A binder for this site on a bacterial HAD family hydrolase has to suit a mixed surface, where acidic side chains lie among nonpolar ones across a loop, a strand and a helix. It must cover greasy patches without stranding the charges and backbone groups beside them. All structures and binding effects here are inferred by computation, not observed in experiments.

Target sequence: MPSAILFDIYGTLADHAKSDTEAMTLLRQIVTRAGIRVSDQAMNAAEAFAVDAFAPNLFEAIIFKLVNRDSTLGLKCTAEFRKQFKPKFTAIAGAKGFLAQLRQRGLKLALVNRLSAEDAEALAKAGLLELLDFKGLPAAMKIDMPDMRVLEFVLGNLGLAPTDCVLVGSRLDNHIRPGNELRMKTVLLKVGKHGTRQMPRDLKDVPGYEIARLEDLELALAEMG

Starting minibinder: MSKSFKGFELLDPDVMNLLREVYEKVKEIKTAEEVKKLFAKAYKKLYEKAKKNPKNEEKLEVLKNIQKNLRVQRKIALRRVQ

Backbone model:
């Protein structure tokens, strides 16, 4: 039986579909204003390319694909996008009750994210933040998944061995691979642009378990135990 | 080539095709009997692959983990059709 569950909030505890749609609309506007004609077909192809290529930053890869890898223009559009895009999320319905049930089983709960003040406030309003034993990395660390130091920091804070912990995320490259490299138990939540589309590149990309909904995590936990 | 997997290939092509087939077919299956048949076929193929690789501990662990995941997928599929 695991001792803790580590989550990446995006795609697991939070729904950001509206925010992603706003991001795609914004980046298209920025690239168009820079003089590049952007069809619907070009948008779809760039998104598919970025996901299939395991691009670390989805939106930046889309921008660079749309500007035909013009580095000067890509950097300009990316900078503009970063200034204007305000990511937003809504806590997934039922997440509070689900996390409370996990805590009742004696599981510690942790985030592997650096949270902005806004994100932390949103989690607090949803009643999720109080249920976490580790509320995310300090912004000053300036490291994010898939950097292995993120997992090492979180595990150190929990005082737990990687083999006693579960990592849940929606990306093979950000979550499954680094979790497997540390010999954690890994669960892929098959949601969003990455979780529904990515295919393993090698053995380290193969999730220990795959689930379609967060509440199905109990089935994976039962197989671990 | 620099883009190929290094050392051990990710998964046997037959195993990759099996996993794709399971995931595609499970979406269309409407009865528990069909779910059980689909996953029984998948388990048999994984067992046969394990028998062909009795000394390769890394590959055997991968196949074992795939089987554990397929047990979860079977339970999810059974819940959906009931």
């Amino acid at each position: 039986m695991p001792s803790a569950i580590l989550f990446d909030i995006y795609g697991t505890l939070a729904d950001h579909a509206k925010s992603d749609t706003e991001a795609m609309t914004l980046l298209r506007q920025i690239v168009t204003r820079a003089g590049i004609r952007v069809s619907d077909q070009a948008m779809n192809a760039a998104e598919a390319f970025a996901v299939d290529a395991f691009a670390p930053n989805l939106f930046e890869a889309i921008i660079f694909k749309l500007v035909n890898r013009d580095s000067t223009l890509g950097l300009k559009c990316t900078a503009e996008f970063r200034k204007q895009f305000k990511p937003k999320f809504t806590a997934i319905a039922g997440a509070k009750g689900f996390l409370a049930q996990l805590r009742q089983r004696g599981l510690k709960l942790a985030l592997v994210n650096r949270l902005s003040a806004e994100d932390a406030e949103a989690l607090a309003k949803a009643g999720l933040l109080e249920l976490l034993d580790f509320k995310g990395l300090p912004a000053a660390m300036k490291i994010d998944m898939p950097d292995m130091r993120v997992l090492e920091f979180v595990l150190g804070n929990l005082g737990l061995a990687p083999t006693d912990c579960v990592l849940v995320g929606s990306r093979l490259d950000n979550h499954i691979r680094p979790g497997n490299e540390l010999r954690m138990k890994t669960v892929l939540l098959k949601v969003g642009k990455h979780g529904t589309r990515q295919m393993p590149r090698d053995l380290k990309d193969v999730p220990g378990y795959e689930i379609a909904r967060l509440e199905d995590l109990e089935l994976a936990l039962a197989e671990m135990g | 080539m620099s883009k190929s997997f290094k050392g051990f290939e990710l998964l046997d092509p037959d195993v990759m095709n099996l996993l794709r087939e399971v995931y595609e077919k499970v979406k269309e299956i409407k009865t528990a009997e069909e779910v059980k048949k689909l996953f029984a076929k998948a388990y048999k193929k994984l067992y046969e692959k394990a028998k062909k690789n009795p000394k390769n501990e890394e590959k055997l662990e991968v196949l074992k983990n795939i089987q554990k995941n397929l047990r979860v997928q079977r339970k999810i599929a059974l819940r959906r059709v009931q």

Residues numbered up to 82 are the binder's, and all higher numbers are the target's. Each variant is made from, and compared with, the best design so far, called the working design.

## Positions 7, 47, 65 and 74

What does Gly7→Leu + Tyr47→Glu + Asn65→Lys + Arg74→Glu do? Asn65, in the binder's third helix, grazes Gly208, while the others have no lasting target contact.

The modelled interaction gets stronger, and this becomes the working design. Leu7, in the N-terminal loop, rests on Pro200, and Lys65 lies against Val206 and hydrogen-bonds to its backbone. The binder shifts, bringing Val72 onto Ala220 and Lys68 off Tyr209. The new grip on the target's loop may explain the gain, though no single mutation can be credited.

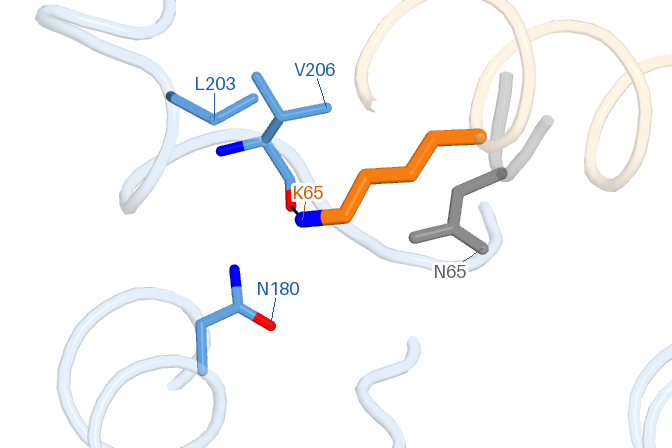
Asn65→Lys near Asn180, Leu203 and Val206, with the old side chain gray, the new one orange and target residues blue. In every panel, a dashed line is a polar contact in that particular model; the description keeps to bonds found in a majority of the models.

## Positions 6, 71, 72 and 79

Lys6 brushes Arg201, and Val72 nestles among Tyr209, Leu219, Ala220 and Glu223. Arg71 forms a salt bridge with Glu223, as Arg79 does with Asp216 and Glu218. How does Lys6→Gln + Arg71→Thr + Val72→Met + Arg79→Asn fare?

By the model, it is far less likely to bind, and no reliable placement emerges. Neutral replacements cannot form those salt bridges, and methionine may crowd the valine's niche.

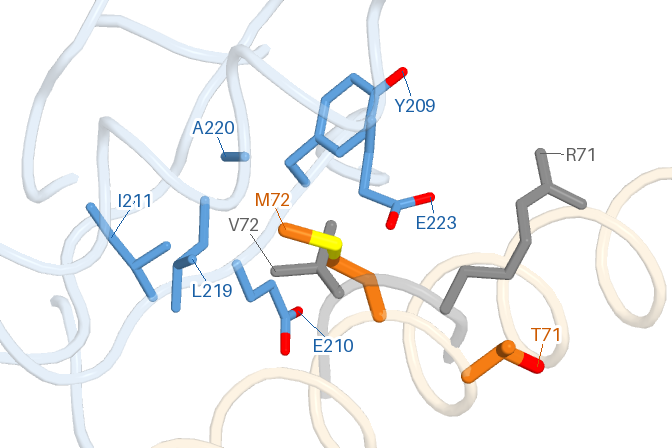
Val72→Met and Arg71→Thr with Tyr209, Glu210, Ile211, Leu219, Ala220 and Glu223.

## Position 4

Ser4, in the N-terminal loop, makes no regular contact. What follows from Ser4→Asn?

The modelled interface improves, and Asn4 is carried forward. Its backbone hydrogen-bonds to the backbone of Arg201. That bond needs no asparagine side chain, so any effect may come indirectly, through the loop's shape.

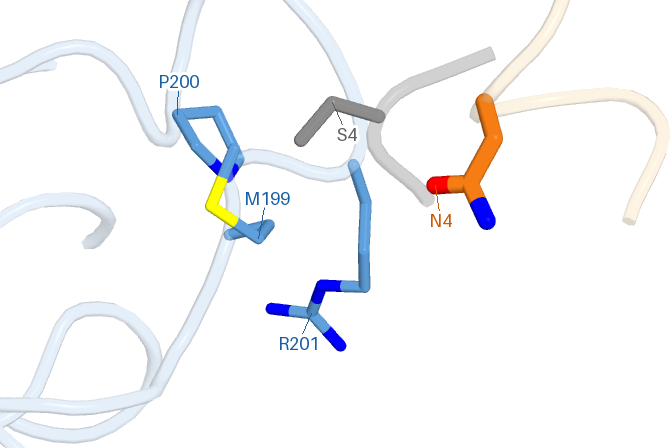
Ser4→Asn beside Met199, Pro200 and Arg201.

## Position 71

Arg71 leans on Glu223 and pairs with its charge. What happens with Arg71→Lys?

The modelled interaction weakens, so arginine stays. Lys71 still touches Glu223, but the salt bridge is gone. Arginine's longer reach and broad guanidinium group probably matter beyond positive charge alone.

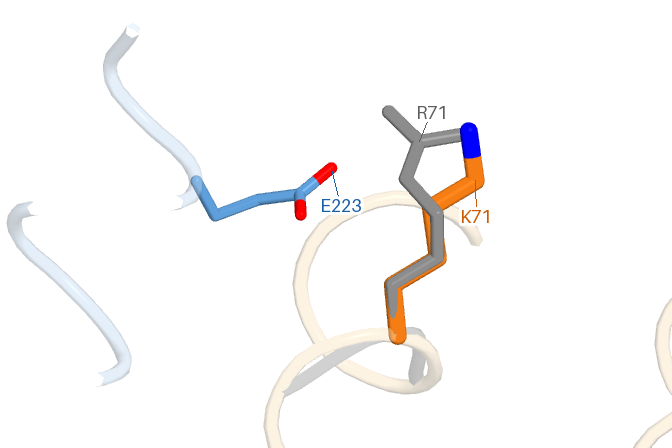
Arg71→Lys beside Glu223.

## Positions 58, 69, 71 and 79

What is the effect of Glu58→Tyr + Asn69→Ser + Arg71→Ile + Arg79→Glu? Glu58 has no steady partner here, Asn69 lies against Tyr209 and hydrogen-bonds to Glu210, and both arginines hold salt bridges.

The modelled interface deteriorates sharply, leaving the binder's position uncertain. Serine may be too short to reach the strand, isoleucine offers Glu223 no charge, and Glu79 would face acidic residues.

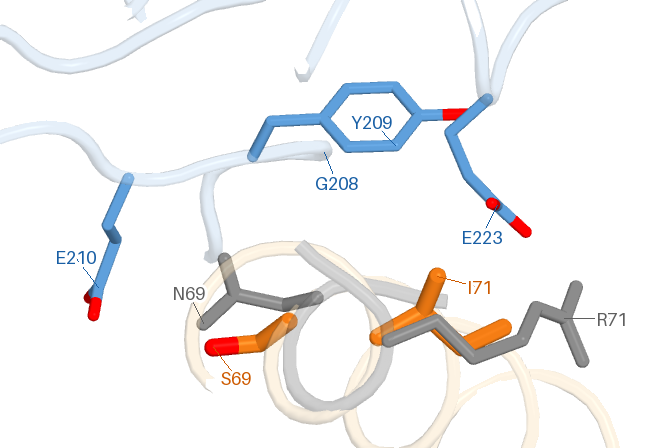
Asn69→Ser and Arg71→Ile, laid onto the earlier design's pose, with Gly208, Tyr209, Glu210 and Glu223.

## Positions 3, 43 and 62

Lys3 skims Arg201 and Asp202, Tyr43 has no lasting contact, and Val62 sits against Leu203. Where does Lys3→Phe + Tyr43→Phe + Val62→Leu lead?

This variant is more likely to bind, by the model, and becomes the working design. Leu62 reaches Val206 as well as Leu203, while neither phenylalanine engages the target. Asn69 loses its bond to the Glu210 side chain but keeps the one to its backbone. Wider nonpolar coverage by Leu62 is a plausible cause, though it is not tested alone.

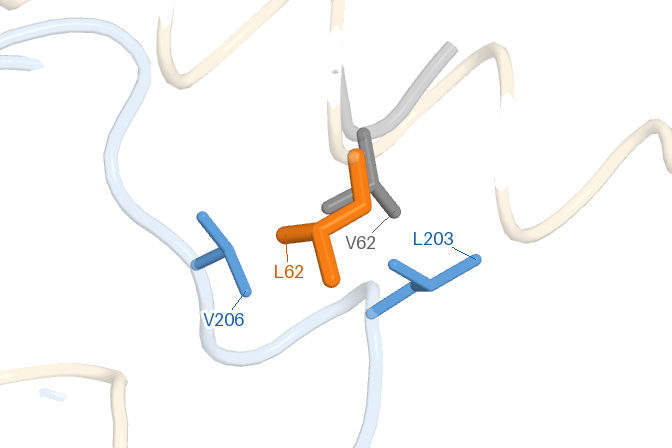
Val62→Leu with Leu203 and Val206.

## Positions 5, 10 and 69

What comes of Phe5→His + Leu10→Thr + Asn69→His? Phe5 has no regular partner, Leu10 covers Leu203, and Asn69 meets the strand at Tyr209 and Glu210.

The modelled interaction becomes much weaker, with no dependable arrangement of the chains. Threonine offers Leu203 less nonpolar surface, and a histidine ring may fit poorly against the strand.

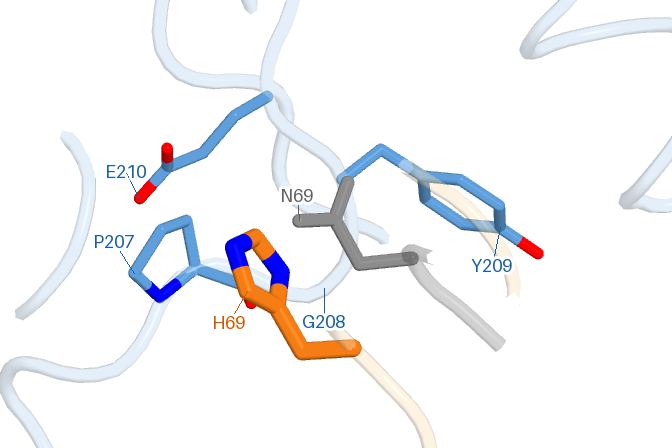
Asn69→His near Pro207, Gly208, Tyr209 and Glu210.

## Position 4 again

In the current working design, Asn4 no longer holds a steady contact. What does the reversal Asn4→Ser do?

The modelled interface is essentially unchanged, and Asn4 stays. Ser4 hydrogen-bonds to the Pro200 backbone without evident benefit. The contacts do not explain why asparagine helped earlier, and its advantage may depend on the surrounding sequence.

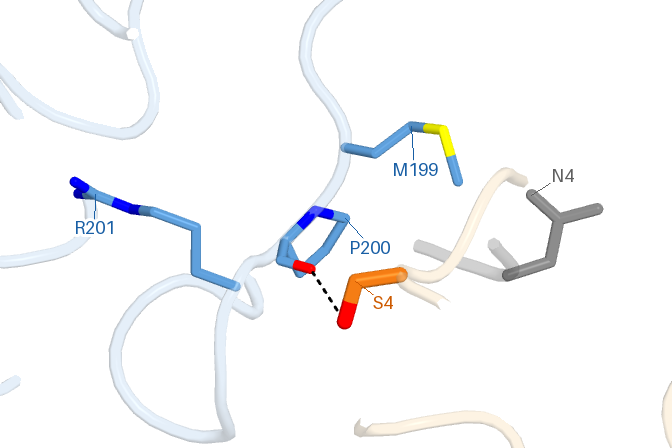
Asn4→Ser with Met199, Pro200 and Arg201, the old binder laid onto the new pose.

## Positions 2, 69 and 79

Ser2 grazes Met199 and Pro200, Asn69 bonds to the Glu210 backbone, and Arg79 pairs with Glu218 while resting on Leu219. How does the model judge Ser2→Val + Asn69→Arg + Arg79→Met?

Binding becomes far less likely, and the model cannot place the binder convincingly. Arginine may be too bulky at 69, despite the acid nearby, and methionine cannot preserve the salt bridge at 79.

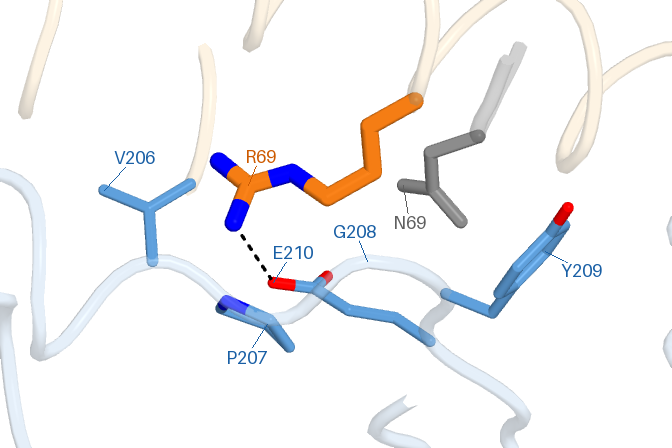
Asn69→Arg with Val206, Pro207, Gly208, Tyr209 and Glu210.

## Position 72

Val72 sits between the target's strand and helix, touching Tyr209, Leu219, Ala220 and Glu223. What does Val72→Ala change?

The modelled interface deteriorates greatly, and valine stays. The binder docks differently, with Ala72 touching only Tyr209. Since this mutation comes alone, it gives good evidence that valine's branched side chain fills a space that seats the binder.

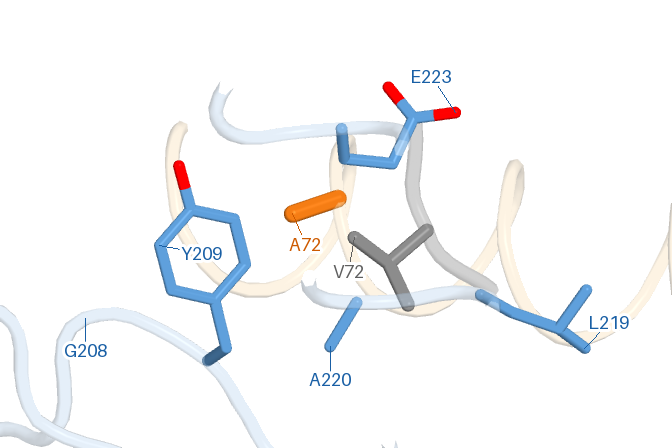
Val72→Ala among Gly208, Tyr209, Leu219, Ala220 and Glu223.

## Positions 23, 68, 73 and 79

Tyr23 brushes Glu210, Lys68 is back against Tyr209, Gln73 bonds to the Glu210 backbone, and Arg79 pairs with Glu218. What results from Tyr23→His + Lys68→Gly + Gln73→Asn + Arg79→Glu?

The modelled interaction is far weaker. His23 has no steady contact, Gly68 keeps only glancing ones, and the shorter Asn73 loses the hydrogen bond. Glu79 still touches Leu219 but forfeits the salt bridge, and Leu7 leaves Asp202. These losses probably add up.

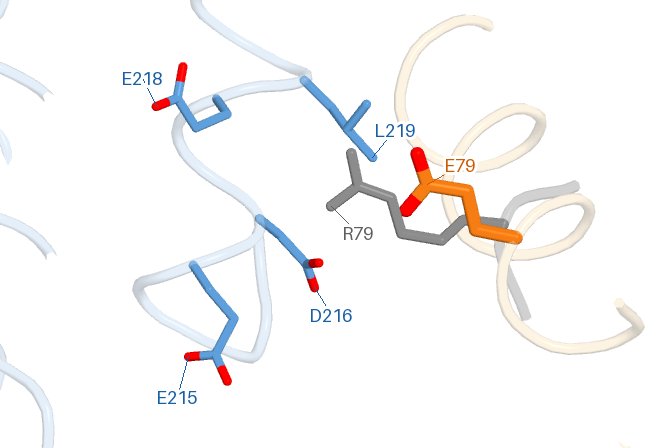
Arg79→Glu near Glu215, Asp216, Glu218 and Leu219.

## Positions 61, 65 and 68

How does Glu61→Gln + Lys65→Met + Lys68→Arg compare? Glu61 skims Leu203, Lys65 bonds to the Val206 backbone, and Lys68 lies along Tyr209.

It is less likely to bind, by the model. Gln61 changes little, Met65 touches Val206 without the hydrogen bond, and Arg68 only grazes Tyr209 and Glu223. Asn4 gains Met199, but Leu7 loses Val206. Methionine's lack of a side-chain donor may contribute, as may the looser fit at 68.

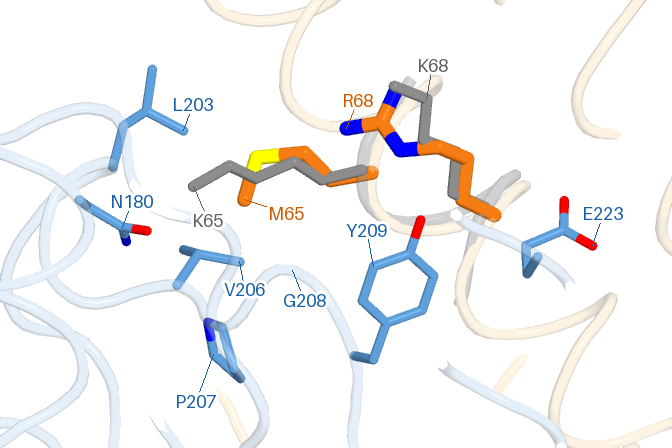
Lys65→Met and Lys68→Arg with Asn180, Leu203, Val206, Pro207, Gly208, Tyr209 and Glu223.

## Positions 5, 7, 56 and 69

Leu7 spans Pro200, Asp202 and Val206, Asn69 meets Tyr209 and Glu210, and Phe5 and Asn56 lack steady partners. What does Phe5→Lys + Leu7→Val + Asn56→Asp + Asn69→Asp bring?

The modelled interface deteriorates. Val7 reaches only Asp202, while Lys5 and Asp56 stay unengaged. Asp69 keeps the backbone bond but puts its negative charge near Glu210. Reduced coverage and repulsion are both plausible causes.

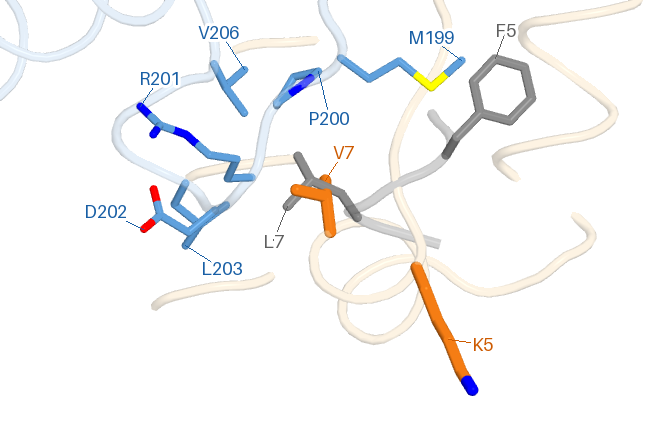
Leu7→Val and Phe5→Lys beside Met199, Pro200, Arg201, Asp202, Leu203 and Val206.

## Positions 5, 61, 62 and 73

What happens with Phe5→Glu + Glu61→Asp + Leu62→Lys + Gln73→His? Phe5 is unengaged, Glu61 brushes Leu203, Leu62 covers Leu203 and Val206, and Gln73 bonds to the Glu210 backbone.

The modelled interaction weakens drastically, and no trustworthy complex emerges. Lys62 would bring charge onto a nonpolar patch, and histidine may not reproduce glutamine's hydrogen bond.

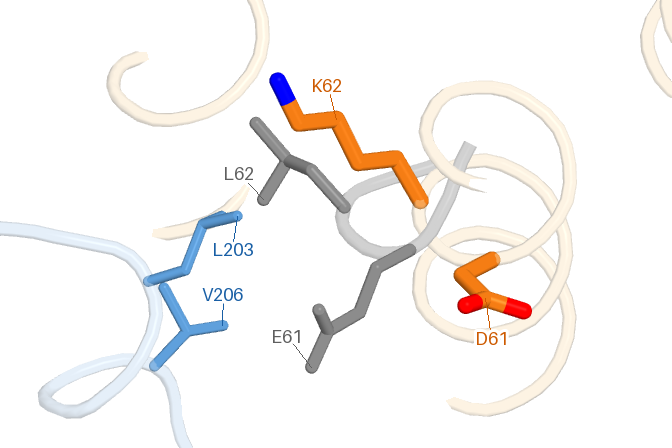
Leu62→Lys and Glu61→Asp with Leu203 and Val206.

## Positions 5, 7 and 58

Phe5 has no lasting contact, Leu7 lies across the target's loop, and Glu58 now rests on Leu203. What does Phe5→Gln + Leu7→Trp + Glu58→Ile do?

By the model, the likelihood of binding stays about level, and the working design is kept. Trp7 touches Pro200, Asp202 and Val206, as leucine does. Gln5 stays unengaged, and Ile58 only skims Leu203. Position 7 seems to accept extra bulk, without clear gain in this combination.

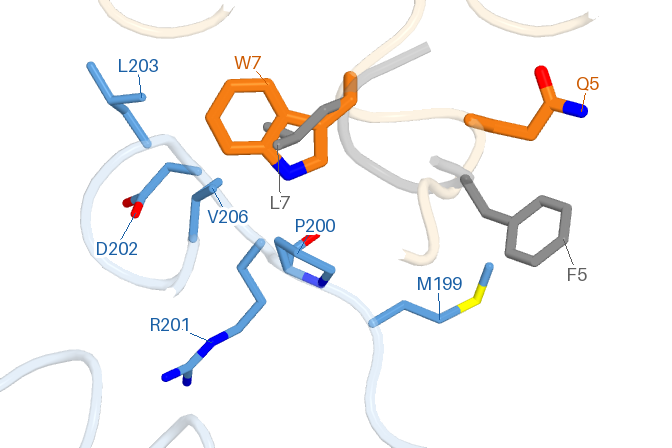
Leu7→Trp and Phe5→Gln with Met199, Pro200, Arg201, Asp202, Leu203 and Val206.

## The resulting design

The best design carries Lys3→Phe + Ser4→Asn + Gly7→Leu + Tyr43→Phe + Tyr47→Glu + Val62→Leu + Asn65→Lys + Arg74→Glu. Its interface is confidently predicted, and its modelled interaction is far stronger than the starting design's.

Final sequence: MSFNFKLFELLDPDVMNLLREVYEKVKEIKTAEEVKKLFAKAFKKLEEKAKKNPKNEEKLELLKKIQKNLRVQEKIALRRVQ

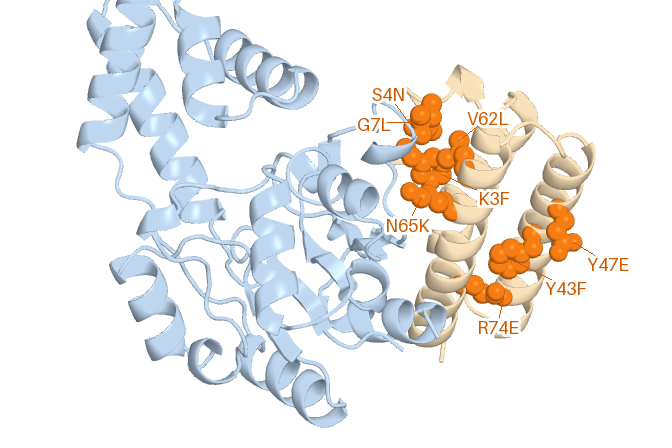
The whole final complex, with the target pale blue, the binder pale orange and side chains that differ from the start as orange spheres.

## What the target wants

Along the target's loop, the predictions favor sizeable nonpolar side chains at binder positions 7, 10 and 62, covering Pro200, Leu203 and Val206, with Lys65 bonding to the backbone. At the strand, they favor Lys68 against Tyr209 and the neutral amides Asn69 and Gln73 at the Glu210 backbone. At the helix, they favor Val72 between Tyr209 and Leu219, Ile76 on Leu219, and the basic residues Arg71, Lys75 and Arg79 facing Glu223 and Glu218.

Single mutations argue most directly against shrinking Val72 or replacing Arg71 with lysine. With less certainty, since the mutations come in groups, the predictions also disfavor acids at 69 or 79, bulk at 69, charge at 62 and smaller side chains at 7 or 10.